The starting design was a 74-residue helical minibinder directed at the DNA/RNA-binding protein Alba from Nitrososphaerota.

Target sequence: MSSEASEVKESEVKESEVKESEVKESNRDAGGTRDTIFIGKKPLMAYVTATLIQLASIPKVSIKARGMSIGRAVDVAQIISRKTENAGYTIGDIKIGSESLESKDGRQRNVSTIDIEVKRT

Starting binder sequence: NEDEEEIERKFLALLDKLIKAIEDFRKKMKKLAKSGLSAKEKKRERRKLRRSFEKELKKFEKAFEKIMRQFQHQ

The predicted pose of the binder on its target:
């Protein structure tokens, strides 16, 4: 099926990938790079969708979140794990940490972070 | 609200289709790797499979964007 459709030259694909990364940065911080998804305020299923699409092209993706969004990152990872158990993806390393941020009032505050790896087996 | 439920239902159905497409692609790649084709033929066929799958992914991206726009109107 569709083997004839693959005769099109592939030179255009590389340029679109570069433009894609630039668009993400101009819009929001929610993807920084292709292999990383930052969890923000969008519906959880938007993050699930974005992560699955990246995993179709690359072997692992990092789901990152800070503070109040950490629970949402865990939810996204769990949805992906359940939906892809027959496609050969699994949750890999999970790292927790802290970032020091400067508030508008000049104070330093610590914010918890998480990095959840989802990878091809 | 019926409209919100219908939109969610469409989103989940599309997500399930994406998952099945990914599973199918990976099965095809495994089957090709185990085939008796030559190394040159395997490389050619892998390229065809990847290109076809990438076109399918673009269709999924557009469909998800359309549904996400409907969520924003809620």
């Amino acid at each position: 099926m569709s083997s004839e459709a693959s005769e099109v030259k592939e030179s255009e694909v590389k340029e679109s990938e570069v433009k894609e990364s630039e668009v993400k940065e101009s819009n929001r911080d929610a993807g920084g790079t292709r292999d990383t998804i930052f969890i923000g305020k969008k519906p959880l299923m938007a993050y699930v969708t974005a992560t699955l699409i990246q995993l179709a092209s690359i072997p692992k993706v990092s789901i990152k979140a800070r503070g109040m969004s950490i629970g949402r990152a865990v939810d996204v990872a769990q949805i992906i794990s359940r939906k892809t158990e027959n496609a050969g993806y699994t949750i890999g390393d999970i790292k927790i940490g802290s970032e020091s941020l400067e508030s508008k009032d000049g104070r330093q505050r610590n914010v918890s972070t998480i990095d959840i790896e989802v990878k091809r087996t | 609200n019926e409209d919100e439920e219908e939109i969610e239902r469409k989103f989940l159905a599309l997500l399930d289709k994406l998952i099945k497409a990914i599973e199918d692609f990976r099965k095809k790649m495994k089957k090709l790797a185990k085939s008796g084709l030559s190394a040159k033929e395997k490389k050619r066929e892998r390229r065809k499979l990847r290109r076809s799958f990438e076109k399918e992914l673009k269709k999924f991206e557009k469909a998800f964007e359309k549904i996400m726009r409907q969520f924003q109107h809620q």

All structures and outcomes here were computed rather than measured, so every effect on binding is a prediction.

The binder laid two helices against a mostly helical face of Alba. On its first helix, F11 touched target M45, while L15 and I19 rested against target K83, which formed a salt bridge with binder D16. Farther along, I22, E23 and R26 reached target A56, A87, Y89 and R120. On the second helix, F53 and L57 met target A56, and E61, F64 and M68 met target I53, T49 and P43, respectively. Each swap below was made in the binder.

## Variant 1: F64→Y

F64→Y, in the second helix, was predicted to be helpful. Phenylalanine had touched only target T49, whereas tyrosine lay against A46, T49, A50 and I53 and hydrogen-bonded to the A46 backbone. The added hydroxyl probably anchored the ring. The pose also shifted, bringing binder F11 to target A46 and binder L18 to target L52 and I53, while binder M68 left target P43. This became the best design so far.

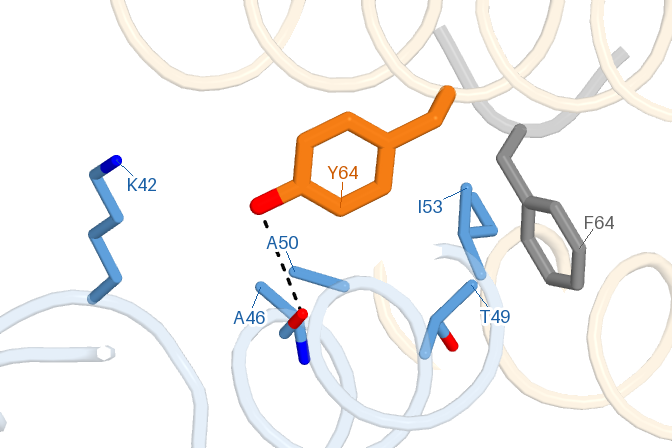
F64→Y beside target A46, T49, A50 and I53, with the old side chain gray, the new one orange and target residues blue. These views use one predicted model apiece and draw its polar contacts as dashes; the text follows the consensus of the predictions, so the two can differ.

## Variant 2: F71→H

F71→H, near the end of the second helix, was strongly disfavored by the calculation. Phenylalanine had rested on target K42 and P43, but with histidine no reliable pose emerged. A smaller, more polar ring may be a poor cover for proline and the hydrocarbon stem of lysine. F71 stayed.

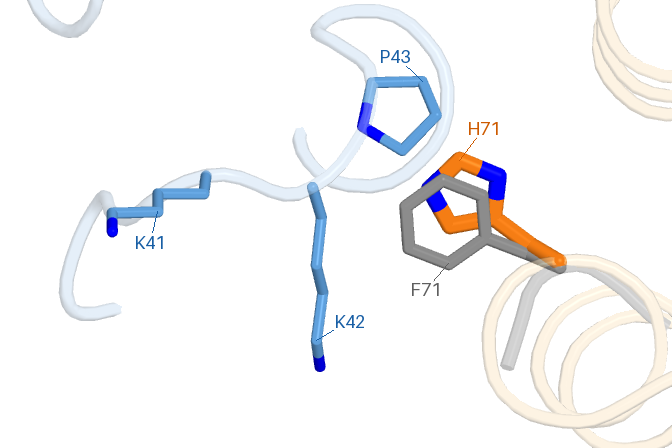
F71→H near target K41, K42 and P43, overlaid on the earlier pose.

## Variant 3: I19→D

With I19→D in the first helix, the design was expected to be a much weaker binder. Isoleucine had bridged target L52 and K83, and without it the binder could not be placed with confidence. Despite the nearby lysine, putting a carboxylate against leucine was probably costly. The swap was dropped.

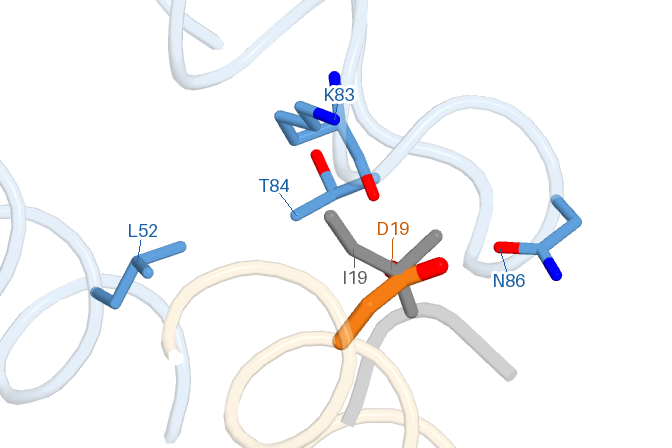
I19→D with target L52, K83, T84 and N86.

## Variant 4: L15→Y and F53→V

The pair L15→Y and F53→V underperformed badly in silico and was discarded. Binder L15 had contacted target V48 and K83, and binder F53 had covered target A56. The variant's placement was uncertain. A poorly accommodated hydroxyl at 15 or lost bulk at 53 could have been responsible.

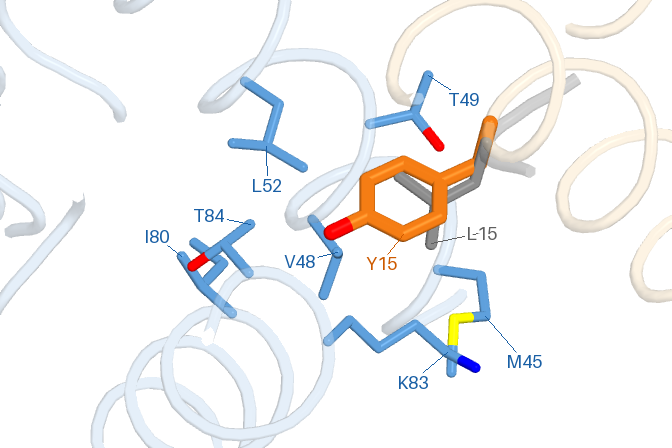
L15→Y near target M45, V48, L52 and K83, overlaid on the earlier pose.

## Variant 5: F11→Y

F11→Y, in the first helix, was predicted to be very harmful. Phenylalanine had sat against target M45 and A46, and tyrosine gave no dependable pose. Unlike position 64, this site may have lacked room or a partner for a hydroxyl. F11 was retained.

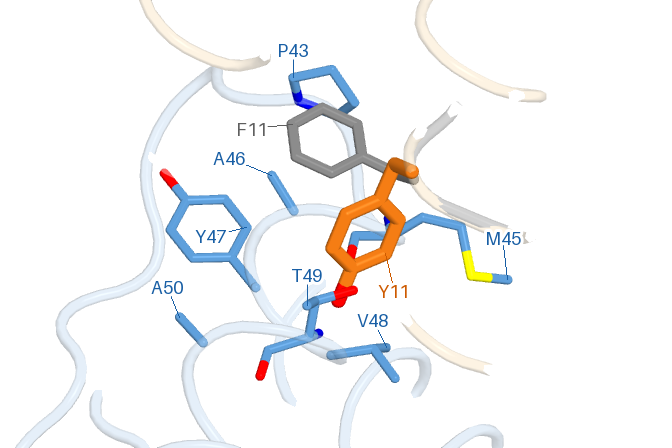
F11→Y near target P43, M45, A46 and T49, overlaid on the earlier pose.

## Variant 6: F71→W

The calculation strongly favored F71→W. Tryptophan lay on target K42 and P43, just as phenylalanine had, while binder I19 gained target T84 and binder I22 gained target L52. The indole may have seated the helix end better, although these modest contact changes did not explain so large a gain. W71 was carried forward.

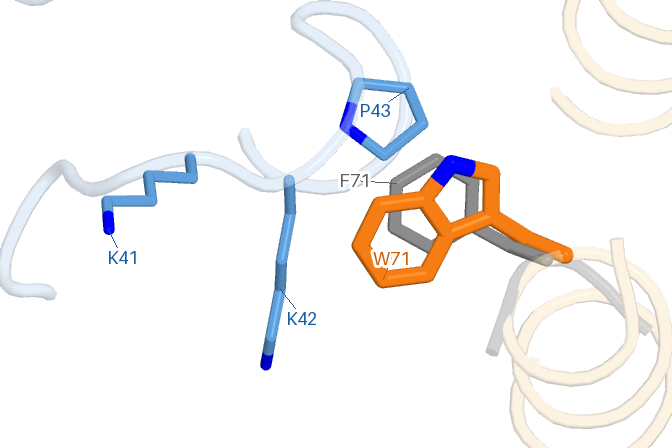
F71→W against target K41, K42 and P43.

## Variant 7: E8→L and Y64→F

Combining E8→L with Y64→F gave a design expected to bind far more weakly. Binder E8 had touched target M45, and binder Y64 had supplied the hydrogen bond to the target A46 backbone. No credible pose remained. Losing that bond plausibly contributed, in line with variant 1, but the role of L8 could not be separated. Neither swap was kept.

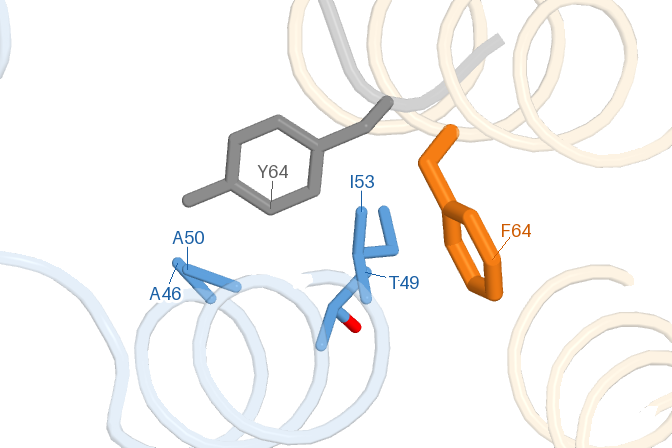
Y64→F with target A46, T49, A50 and I53.

## Variant 8: K40→A

K40→A, in the second helix, was predicted to be harmless. Neither lysine nor alanine made a lasting contact with the target, which presumably explained the indifference. The best design so far kept K40.

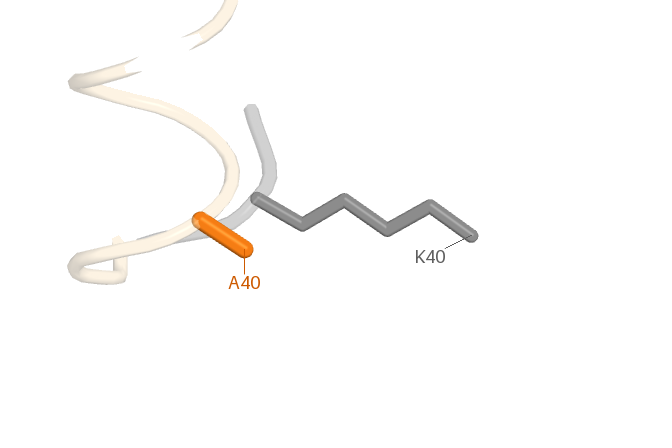
K40→A, with no target residue close enough to draw.

## Variant 9: L15→R and I22→V

Together, L15→R and I22→V were heavily disfavored by the calculation. Leucine had contacted target V48, L52 and K83, whereas arginine met M45 and L52. Isoleucine had rested on target L52 and A56, but the shorter valine only grazed A56 and Y89.

The pose moved, and binder D16 and I19 lost their hold on target K83, as did binder R26 its hydrogen bond to target Y89. Repulsion between arginine and target K83, looser packing at 22, or both may have been the cause. The pair was rejected.

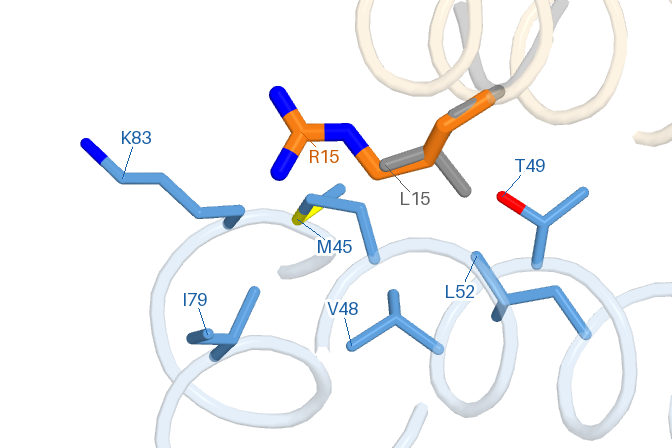
L15→R among target M45, V48, L52 and K83.

## Variant 10: L15→F

L15→F outperformed the best design so far in silico and replaced it. Phenylalanine kept leucine's contacts with target V48, L52 and K83 and added M45, T49 and I80, apparently covering more of this largely nonpolar patch. Binder E8 also gained hydrogen bonds to the backbone of target L44 and M45. Meanwhile, binder I19 left target L52, and binder R26 lost its bond to target Y89.

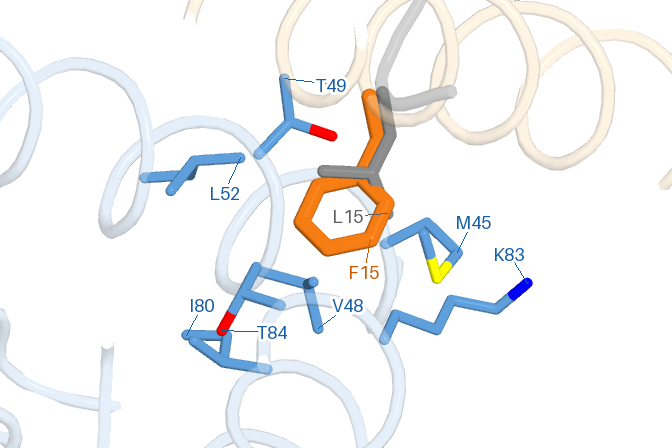
L15→F among target M45, V48, T49, L52, I80 and K83.

## Variant 11: F11→Y and L14→K

F11→Y with L14→K was predicted to be severely harmful and was not adopted. Binder F11 had lain on target M45 and A46, with a backbone hydrogen bond to T49, and binder L14 had also touched that threonine. The variant had no well-defined position on Alba. Given variant 5, tyrosine might have sufficed to cause this, leaving the effect of lysine unknown.

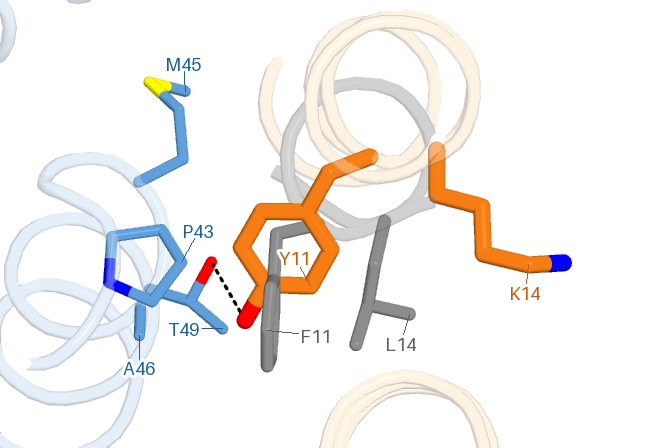
F11→Y and L14→K near target P43, M45, A46 and T49.

## Variant 12: F11→Y

F11→Y alone, now alongside F15 and W71, again underperformed by a wide margin in silico. The contacts with target M45, A46 and T49 gave way to an unreliable pose. The repeat suggested that the hydroxyl itself was unwelcome here, and F11 stayed.

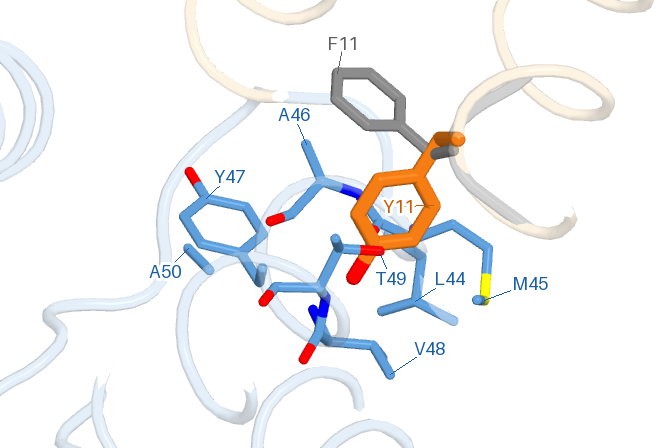
F11→Y near target M45, A46 and T49, overlaid on the earlier pose.

## Variant 13: W71→Y

W71→Y made little difference to predicted binding. Tyrosine rested on target K42 and P43 as tryptophan had, so either large aromatic seemed adequate. The contacts did not reveal why tyrosine matched tryptophan when phenylalanine had not. W71 remained.

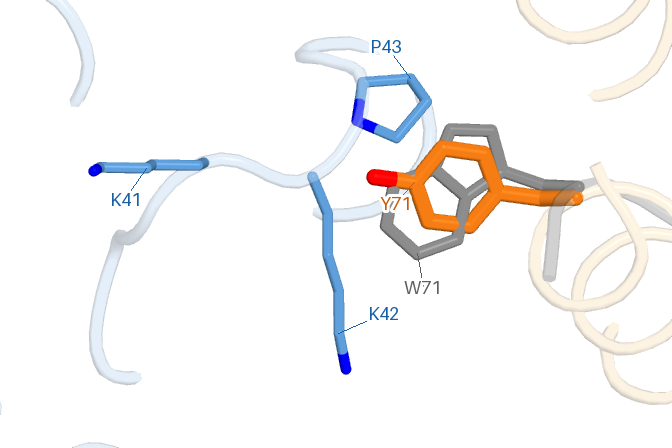
W71→Y against target K41, K42 and P43.

## Variant 14: L12→E and F15→A

The design carrying L12→E and F15→A was expected to be a stronger binder. Glutamate kept leucine's contact with target M45 and added a salt bridge to target K83. Alanine gave up the ring's broad coverage and touched only target T49. Binder I7 reached target P43, and target L52 exchanged binder I22 for I19.

The new salt bridge may have outweighed the lost packing, or the smaller residue may have let the helix settle differently. Neither swap was tested alone, and both entered the best design so far.

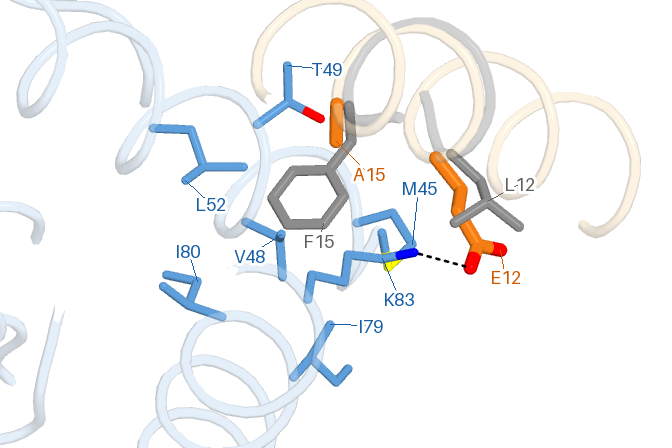
L12→E and F15→A near target M45, T49, L52 and K83.

## Variant 15: W71→R

The calculation disfavored W71→R. Arginine kept target P43 but lost K42, perhaps because of their like charges and the missing aromatic face. Binder I7 and F11 also lost target P43, and binder A15 lost target T49. Tryptophan was kept.

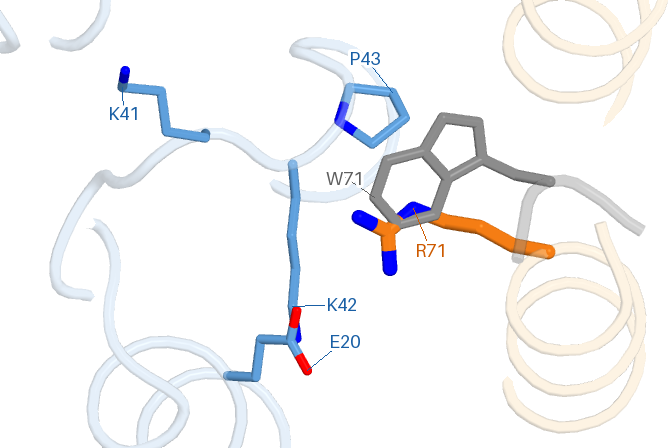
W71→R with target E20, K41, K42 and P43.

## Variant 16: M68→Y

M68→Y, in the second helix, was essentially neutral in silico. Tyrosine preserved methionine's contact with target K42, added S26 and hydrogen-bonded to D29. Those additions lay outside the main site and may have been too peripheral to matter. M68 stayed.

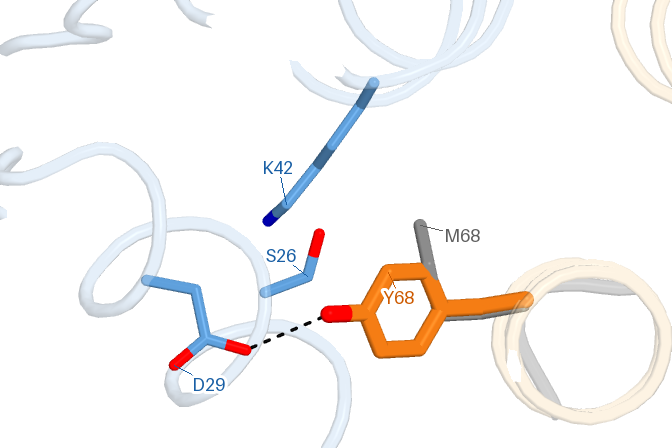
M68→Y with target S26, D29 and K42, the old binder overlaid on the new pose.

## Variant 17: I7→S and I19→F

I7→S plus I19→F was predicted to do substantial harm. Serine lost isoleucine's contact with target P43, while phenylalanine met the same target L52, K83 and T84 as I19 had. Binder E8 lost its packing on target M45 and its bonds to the L44 and M45 backbone. Either lost support at 7 or extra bulk at 19 could have lifted the start of the helix. Both swaps were dropped.

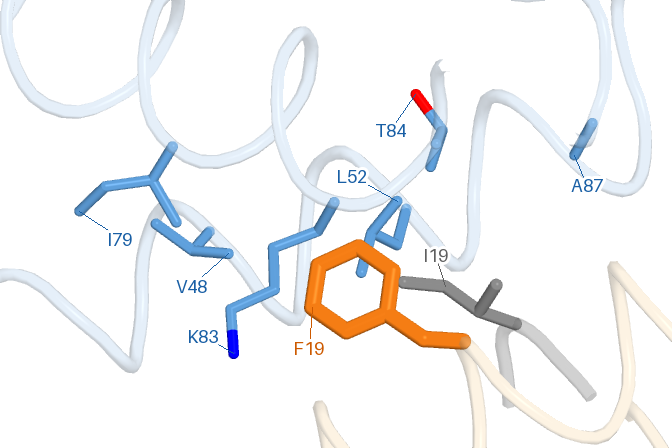
I19→F near target L52, K83 and T84.

## Variant 18: A15→Y and E23→R

A15→Y together with E23→R fell far behind in silico and was set aside. Tyrosine traded alanine's contact with target T49 for M45, V48 and L52. Glutamate had rested on target A87, whereas arginine merely brushed E85. Binder I7 and E8 lost target P43, and E8 lost its bond to the target L44 backbone. Tyrosine may have displaced the helix, but as in variant 4, a second swap obscured its role.

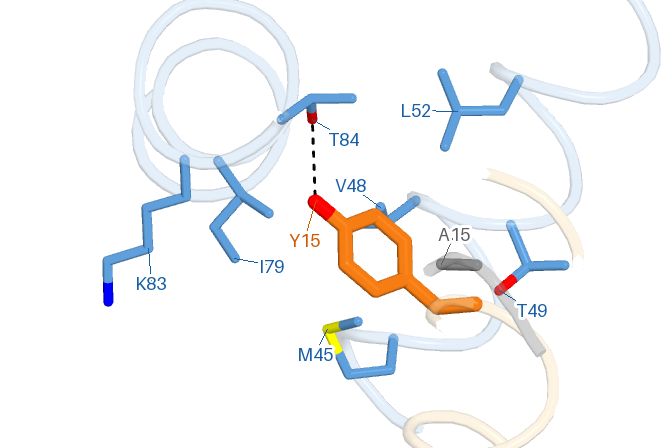
A15→Y among target M45, V48, T49 and L52.

## The resulting design

Variant 14 was the best design overall, differing from the start by L12→E, L15→A, F64→Y and F71→W. Its interface was modeled with confidence, and it was expected to be a much stronger binder than the starting design.

Final binder sequence: NEDEEEIERKFEALADKLIKAIEDFRKKMKKLAKSGLSAKEKKRERRKLRRSFEKELKKFEKAYEKIMRQWQHQ

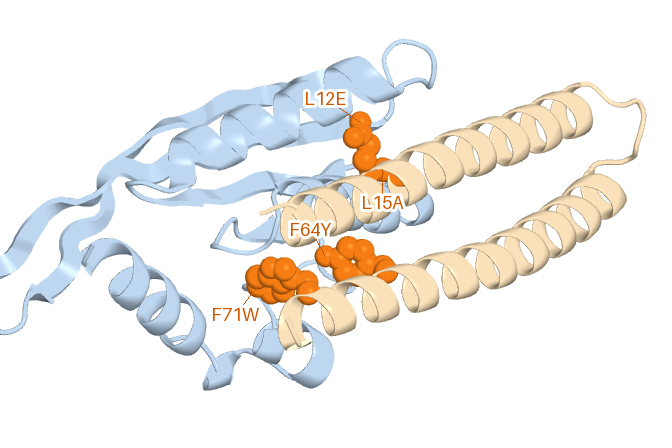
The final complex, with the target pale blue, the binder pale orange and side chains changed from the start as orange spheres.

## What the predictions favored against Alba

The predictions favored aromatics matched to their sites: phenylalanine at binder 11 on target M45 and A46, tyrosine at 64 bonding to the target A46 backbone, and tryptophan or tyrosine at 71 over target K42 and P43. Nonpolar binder L14, L18, I19, I22, F53 and L57 covered the stretch from target T49 to A56, although most were not tested singly.

Around this core, the favored design placed acidic E12 and D16 against target K83, with E8 bonding to the target L44 and M45 backbone and R26 to target A87 and Y89. Binder position 15 accepted phenylalanine, or alanine alongside E12, while position 40 tolerated alanine and 68 tolerated tyrosine.

The calculations argued against tyrosine at 11, aspartate at 19, and histidine or arginine at 71. Tyrosine or arginine at 15, and the swaps at 7, 8, 14, 22, 23 and 53, as well as phenylalanine at 19, were disfavored only in pairs and so remained suspect without individual evidence.